# Shaping a minibinder interface against a hemerythrin-like protein

The target was a hemerythrin-like domain-containing protein from an unclassified Microbulbifer, possibly a single domain of it: MDQDIKSQLRIIFRKSEEVFGAENSLGTPDLLPFCNSILELYKAASDMHMEFEEAFIEDFDIHKECTWELAQVCMYHLRLPKYKTHLEKRLKEARSAPDWRAIPVIEHILNAYEDPWKDKEMFYDTNS

The starting design was an 88-residue minibinder: SSKIKYPPVKKEDILDALKQLKRGYLTPEQKKLLKEIKKAAEEWDEVPSPEQIRKVISLLKEYKKKVKLEMKKGLIEELIKALEYMLQ

Predicted starting complex, target first:
Amino acid sequence: MDQDIKSQLRIIFRKSEEVFGAENSLGTPDLLPFCNSILELYKAASDMHMEFEEAFIEDFDIHKECTWELAQVCMYHLRLPKYKTHLEKRLKEARSAPDWRAIPVIEHILNAYEDPWKDKEMFYDTNS
Amino acid sequence: SSKIKYPPVKKEDILDALKQLKRGYLTPEQKKLLKEIKKAAEEWDEVPSPEQIRKVISLLKEYKKKVKLEMKKGLIEELIKALEYMLQ
């Protein structure tokens, strides 16, 4: 890889927010090309999957550049196990604090690992 | 969960939640409702009256009707629960 994986992911996160937040956006379907770019990068960088785990964890805790919607659809496909475990820990912490703002975000990203994923049709239903 | 005990909601907590709800795609109607919620929250005294709290709850319920993404609905629901806890 000619560029650091984490730097490439952060560029994708920021570009996706620009497109998703644009006035002419179609909503969550506009995130699919960015999700696909991340999936292609993941497949191409098979020896660097830990960097993907770290990038998503650091984004959740520090950078906050990835929209929660993009995180959901990415995890539906990637199912990153360390990210999942990290979010489960953060959910316990959010419930204990309590941090009512974090609870539904974490719950819905974790739901993307489950069957059914409640928001799947918002990304993949062309009639919505 | 129904077992969560909520801290008192401050004006700034509402404004921060609105920043999060404004991220990404918004229809013009959603933008209008979020501006109304912001205006209602900005009118809060340091200790809001029950009437001020109920106004924000009512607007959040109207906004929730316009939201289809379950994740955003969840955030709105938690904010409403925290506000309702203040009225008890």

The target's site combined helices and loops. It included a stretch from Arg95 to His108, a patch around Trp68 and Gln72, the segment bearing Asp119 and Met122, and a flank at Glu17 and Phe20. The binder faced it with helices 1 and 4 and several loops.

Each variant was built from, and compared with, the best design so far, called the template. All structures and binding effects described here were computed, not measured.

## The binder's loops and their surroundings

The first variant combined Gly24 to Ser with Lys68 to Pro, and predicted binding was far weaker. In the template, these loop residues had grazed target Phe20 and Gly21 and rested on target Met122, respectively. The variant could not be placed reliably. Either substitution may have restricted a needed backbone conformation.

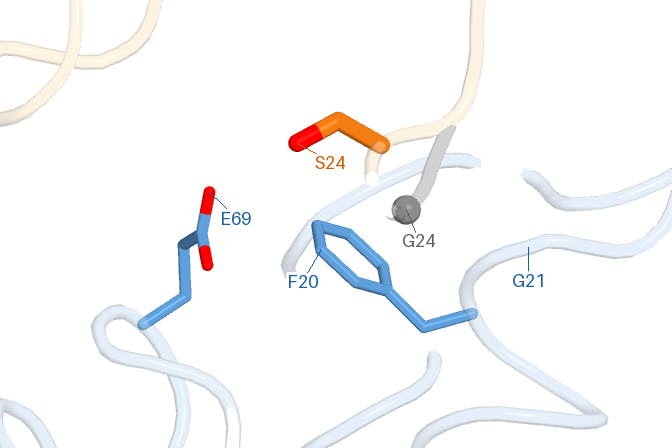
Gly24 to Ser, overlaid on the template's pose near target Phe20, Gly21 and Glu69, with the old side chain gray, the new one orange and target residues blue. Throughout, dashed lines are the polar contacts of just the one model drawn; the text counts only contacts that most of the models share.

Glu78 to Thr, in helix 4, left predicted binding about unchanged and was not kept. Glutamate had lain against target Trp100 and Pro104, whereas threonine reached only Trp100, suggesting that the proline contact was dispensable here.

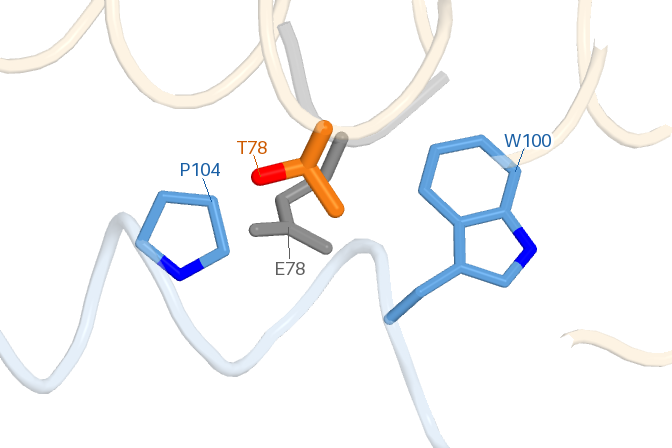
Glu78 to Thr beside target Trp100 and Pro104.

Ile4 to Gly with Tyr6 to Leu, in the N-terminal loop, ranked about level, so the template stayed. Position 4 lost target Pro98, and position 6 exchanged target Trp100 for Pro98. Gains elsewhere, including a backbone hydrogen bond between binder Gly24 and target Phe20, may have compensated.

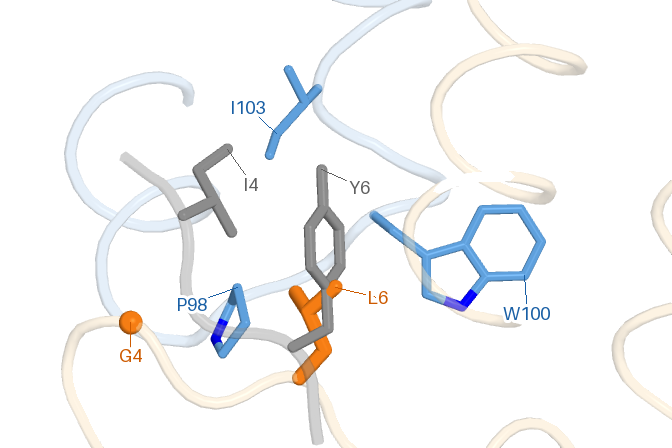
Ile4 to Gly and Tyr6 to Leu near target Pro98, Trp100 and Ile103.

Leu69 to Val, in the loop before helix 4, was predicted to diminish binding sharply. Leucine had nestled against target Glu69, Asp119 and Met122, and with valine no dependable binding mode emerged. The shorter, β-branched side chain probably fitted that surface poorly.

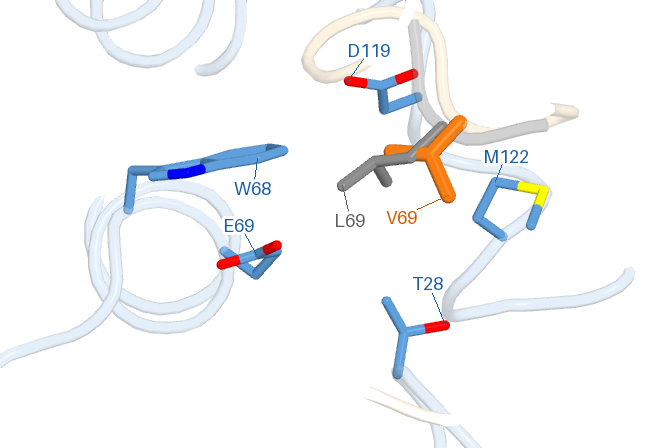
Leu69 to Val near target Glu69, Asp119 and Met122.

Leu69 to Tyr improved predicted binding and became the template. Tyrosine retained leucine's partners, added target Thr28 and Gln72, and hydrogen-bonded to Gln72. A larger ring with a polar tip apparently suited this partly polar patch, although binder Tyr25 lost contact with target Ser25.

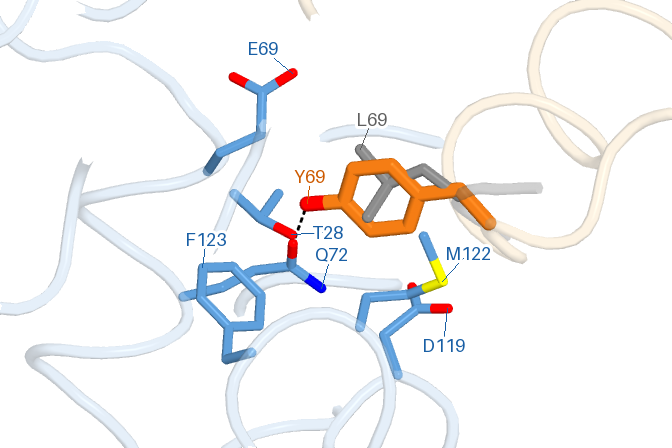
Leu69 to Tyr among target Thr28, Glu69, Gln72, Asp119 and Met122.

## The face of helix 4

Ile4 to Val with Leu75 to Ile had an essentially neutral predicted effect and was not carried forward. Valine settled against target Pro98, which isoleucine only brushed in this template. Position 75 kept target Pro104 but lost Trp100 and Arg101, with no evident net cost.

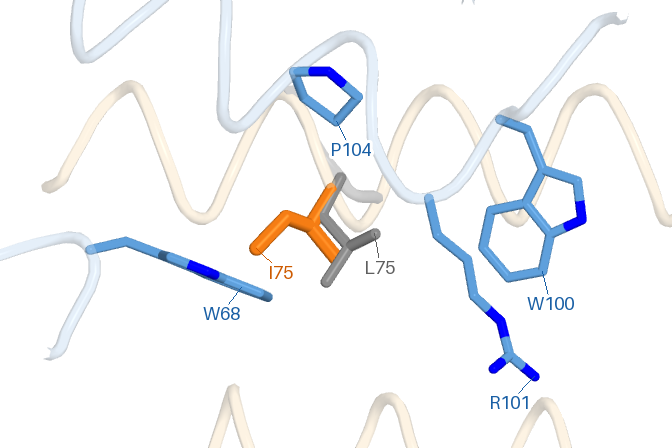
Leu75 to Ile near target Trp68, Trp100, Arg101 and Pro104.

Glu78 to Pro ranked far worse. Where glutamate had met target Trp100 and Pro104, there was now no trustworthy complex to inspect. Proline lacks a backbone amide hydrogen and probably disrupted helix 4.

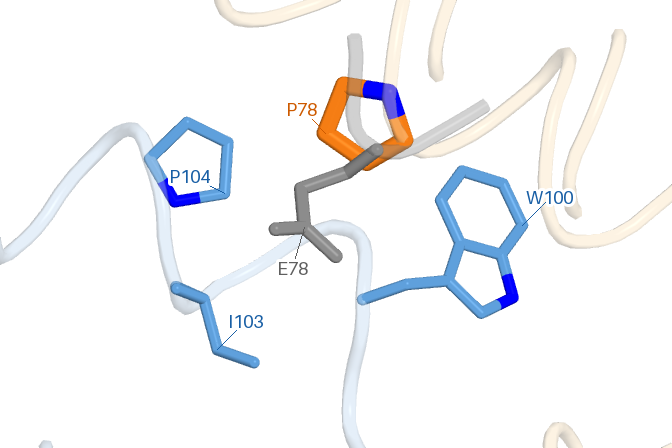
Glu78 to Pro beside target Trp100, Ile103 and Pro104.

For Gly74 to Trp, the predicted effect was strongly negative. The glycine had lightly touched target Pro104 and His108, and the variant's placement was uncertain. The helix likely passed too close to the target to admit an indole ring.

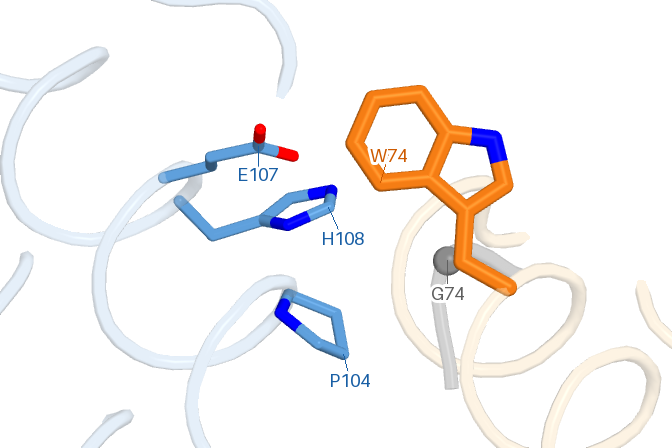
Gly74 to Trp facing target Pro104, Glu107 and His108.

Asp16 to Glu, in helix 1, together with Met71 to Ile, in helix 4, reduced predicted binding. Position 16 lost its salt bridge to target Arg101. Isoleucine preserved methionine's contacts with target Trp68, Val105, His108 and Asp119, but not Glu69 or Gln72. Either the broken charge pair or the shorter reach could have been responsible.

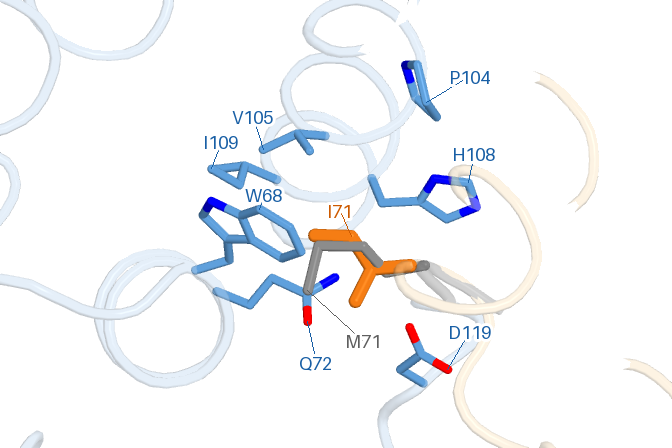
Met71 to Ile among target Trp68, Gln72, Val105, His108 and Asp119.

## Helix 4 and the loop leading into it

With Pro7 to Phe and Tyr69 to Phe, predicted binding was weaker. Loop position 7 still lay on target Pro98. Position 69 gained target Phe123 but lost both its packing and its hydrogen bond with Gln72. This suggested a role for the hydroxyl, although the paired substitution prevented a firm assignment.

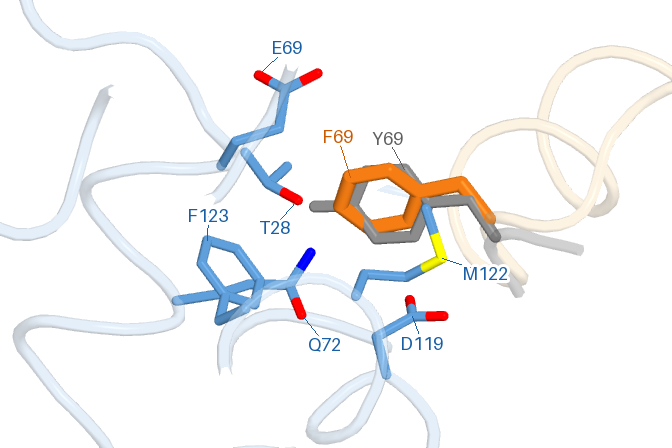
Tyr69 to Phe near target Gln72, Met122 and Phe123.

Lys68 to Asn with Glu78 to Asp ranked much worse. Asparagine only skimmed target Met122, where lysine had packed, while aspartate retained target Trp100 and Pro104. The looser loop contact and aspartate's poor helix propensity were both plausible causes.

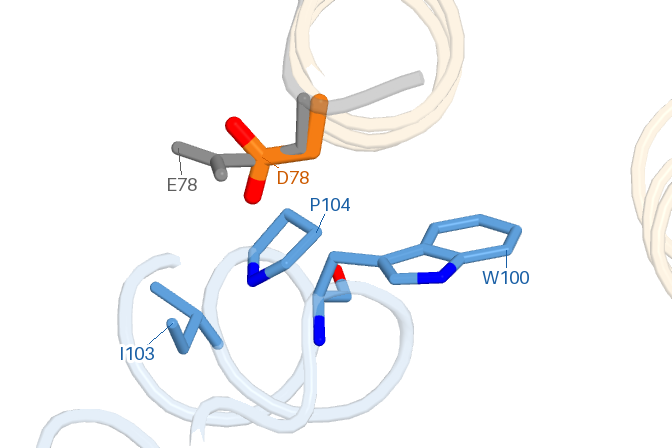
Glu78 to Asp beside target Trp100, Ile103 and Pro104.

Gln20 to Leu, in helix 1, combined with Tyr69 to Arg, was predicted to diminish binding greatly. Glutamine had leaned on target Trp68, and tyrosine had occupied the patch around target Gln72. No reliable complex resulted. A flexible cation may have been a poor replacement for the ring, but the leucine could also have contributed.

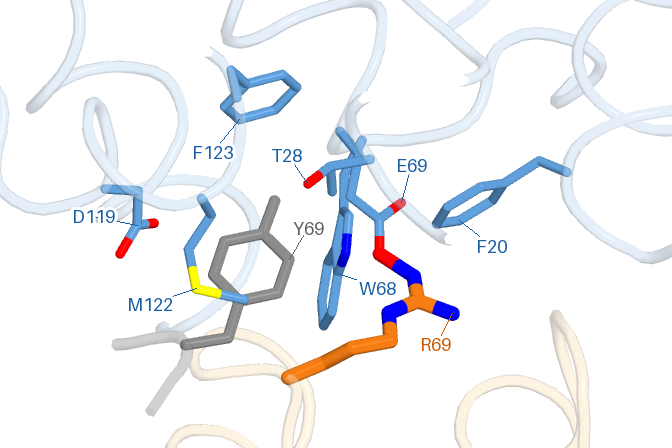
Tyr69 to Arg near target Thr28, Trp68, Glu69, Asp119 and Met122.

Glu78 to Leu alone made predicted binding far weaker. Leucine kept target Trp100 and Pro104 and even added Ile103, so the contacts did not explain the result. Given threonine's tolerance, the position may have preferred some polarity.

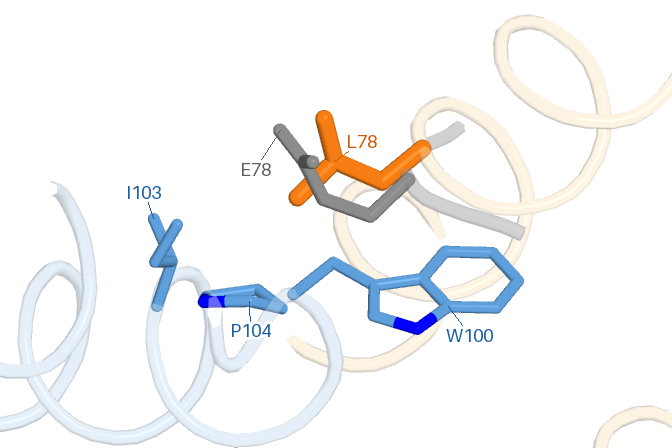
Glu78 to Leu beside target Trp100, Ile103 and Pro104.

Asp13 to Glu with Glu70 to Asn was predicted to boost binding, and both entered the template. Position 13, in helix 1, gave up its salt bridge and backbone hydrogen bond to target Arg101. At the start of helix 4, asparagine kept the backbone hydrogen bonds to target His108 and Asp119 and added a side-chain bond to Asp119. Replacing a negative charge beside that aspartate with a hydrogen-bond donor plausibly helped, but neither substitution was tried alone.

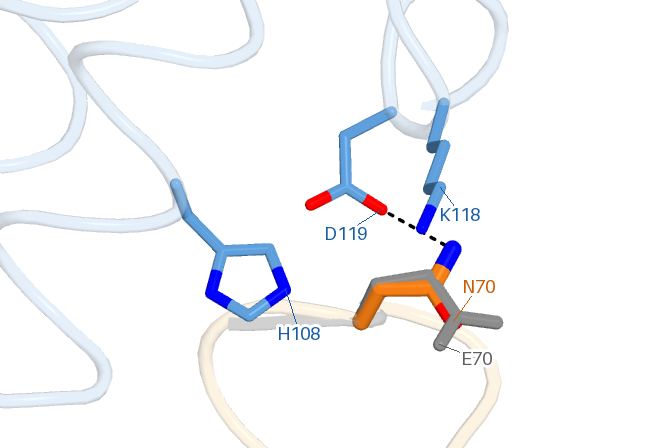
Glu70 to Asn near target His108, Lys118 and Asp119.

## The N-terminal region and other flanking contacts

The predicted effect of Ile4 to Met with Gln20 to Arg was positive, and this variant became the template. Isoleucine had contacted only target Pro98, whereas the longer methionine also reached Arg95 and Ile103. Arginine stayed on target Trp68, where a cation could interact favorably with the ring. Either change might account for the gain.

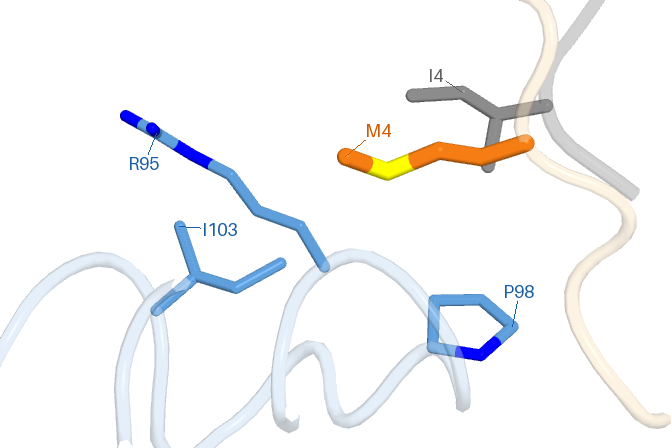
Ile4 to Met near target Arg95, Pro98 and Ile103.

Lys68 to Leu with Glu78 to Leu greatly reduced predicted binding. Position 68 lost a hydrogen bond to target Ser128 and most of its contact with Met122, while position 78 again added target Ile103. Because Glu78 to Leu had already ranked far worse alone, the part played by position 68 remained unclear.

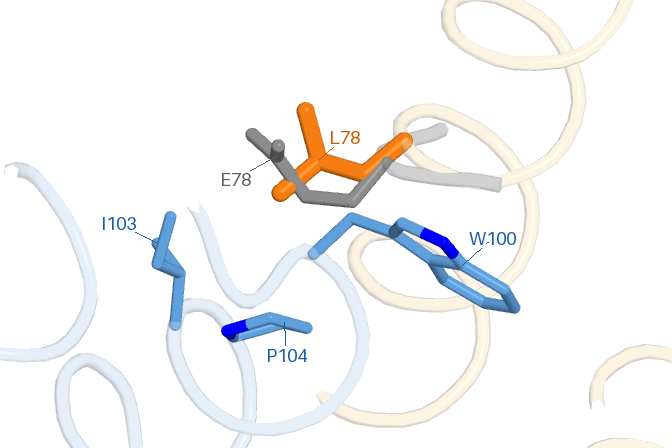
Glu78 to Leu with target Trp100, Ile103 and Pro104.

Glu13 to Ser with Arg23 to Phe ranked worse. Serine hydrogen-bonded to target Arg101, which glutamate had scarcely reached. In the loop after helix 1, phenylalanine lay against target Glu17, Phe20 and Gly21 but lacked arginine's salt bridge and hydrogen bond to Glu17. Those polar losses may have outweighed the gains.

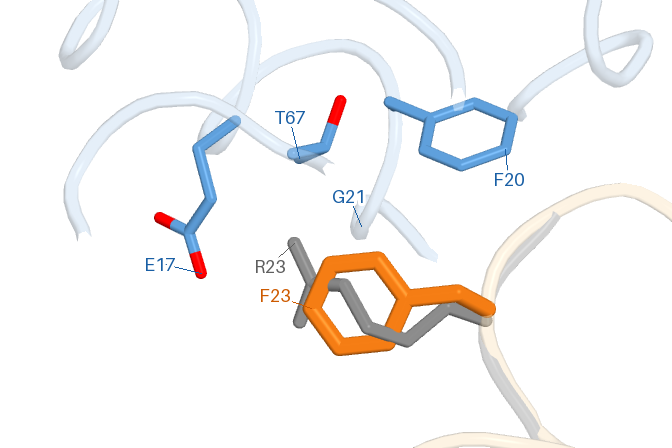
Arg23 to Phe near target Glu17, Phe20 and Gly21.

After Tyr6 to Val, predicted binding was weaker. Valine kept target Pro98 but lost Trp100, and binder Met4 slipped away from target Arg95. Leucine at position 6 had also lost Trp100, in an earlier paired variant, without a net penalty, so the cost here may have depended on valine's shape or the nearby methionine.

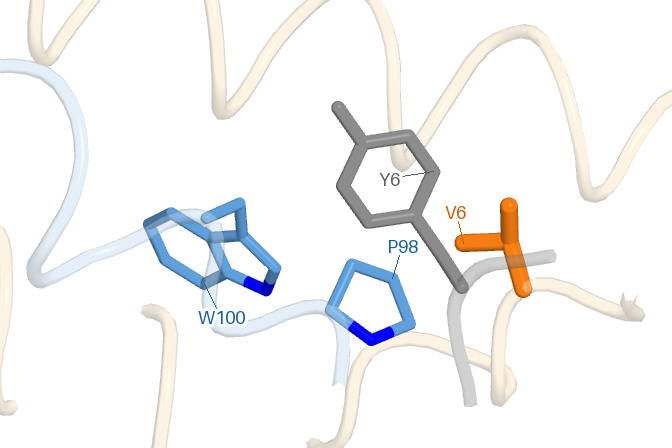
Tyr6 to Val beside target Pro98 and Trp100.

## The interface as a whole

The best design carried Ile4 to Met, Asp13 to Glu, Gln20 to Arg, Leu69 to Tyr and Glu70 to Asn. It ranked far better than the start, and its interface was predicted with confidence.

Its sequence was: SSKMKYPPVKKEEILDALKRLKRGYLTPEQKKLLKEIKKAAEEWDEVPSPEQIRKVISLLKEYKKKVKYNMKKGLIEELIKALEYMLQ

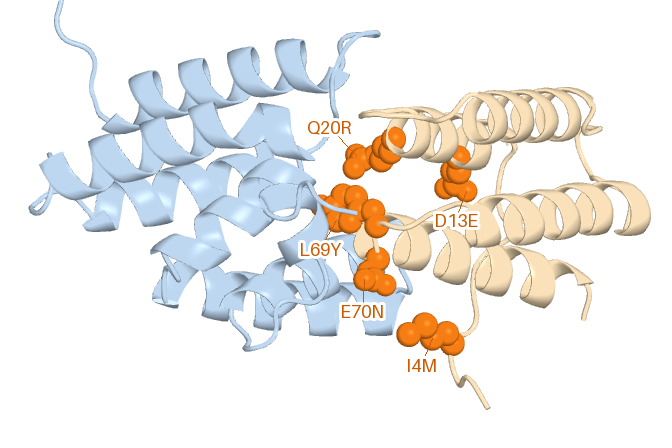
The final complex, with the target pale blue, the binder pale orange and side chains that differ from the start as orange spheres.

The predictions favored an interface built around binder positions 68 to 71. The clearest preference was for tyrosine at 69, whose ring lay on target Met122 and whose hydroxyl could bond to target Gln72. Paired variants also supported lysine at 68, a neutral hydrogen-bond donor at 70 beside target Asp119, and a long, unbranched methionine at 71.

Around target Pro98 and Trp100, the favored design placed nonpolar and aromatic surface, including binder Met4, Tyr6, Leu75 and Leu79. It set binder Arg20 against target Trp68 and kept charge pairs from binder Asp16 to target Arg101 and from binder Arg23 to target Glu17, though none of these charged residues was varied alone.

The predictions disfavored valine at binder position 6 or 69, a bulky ring at 74, and proline or leucine at 78, where glutamate or threonine served. Extra hydrophobic contact did not by itself ensure stronger predicted binding.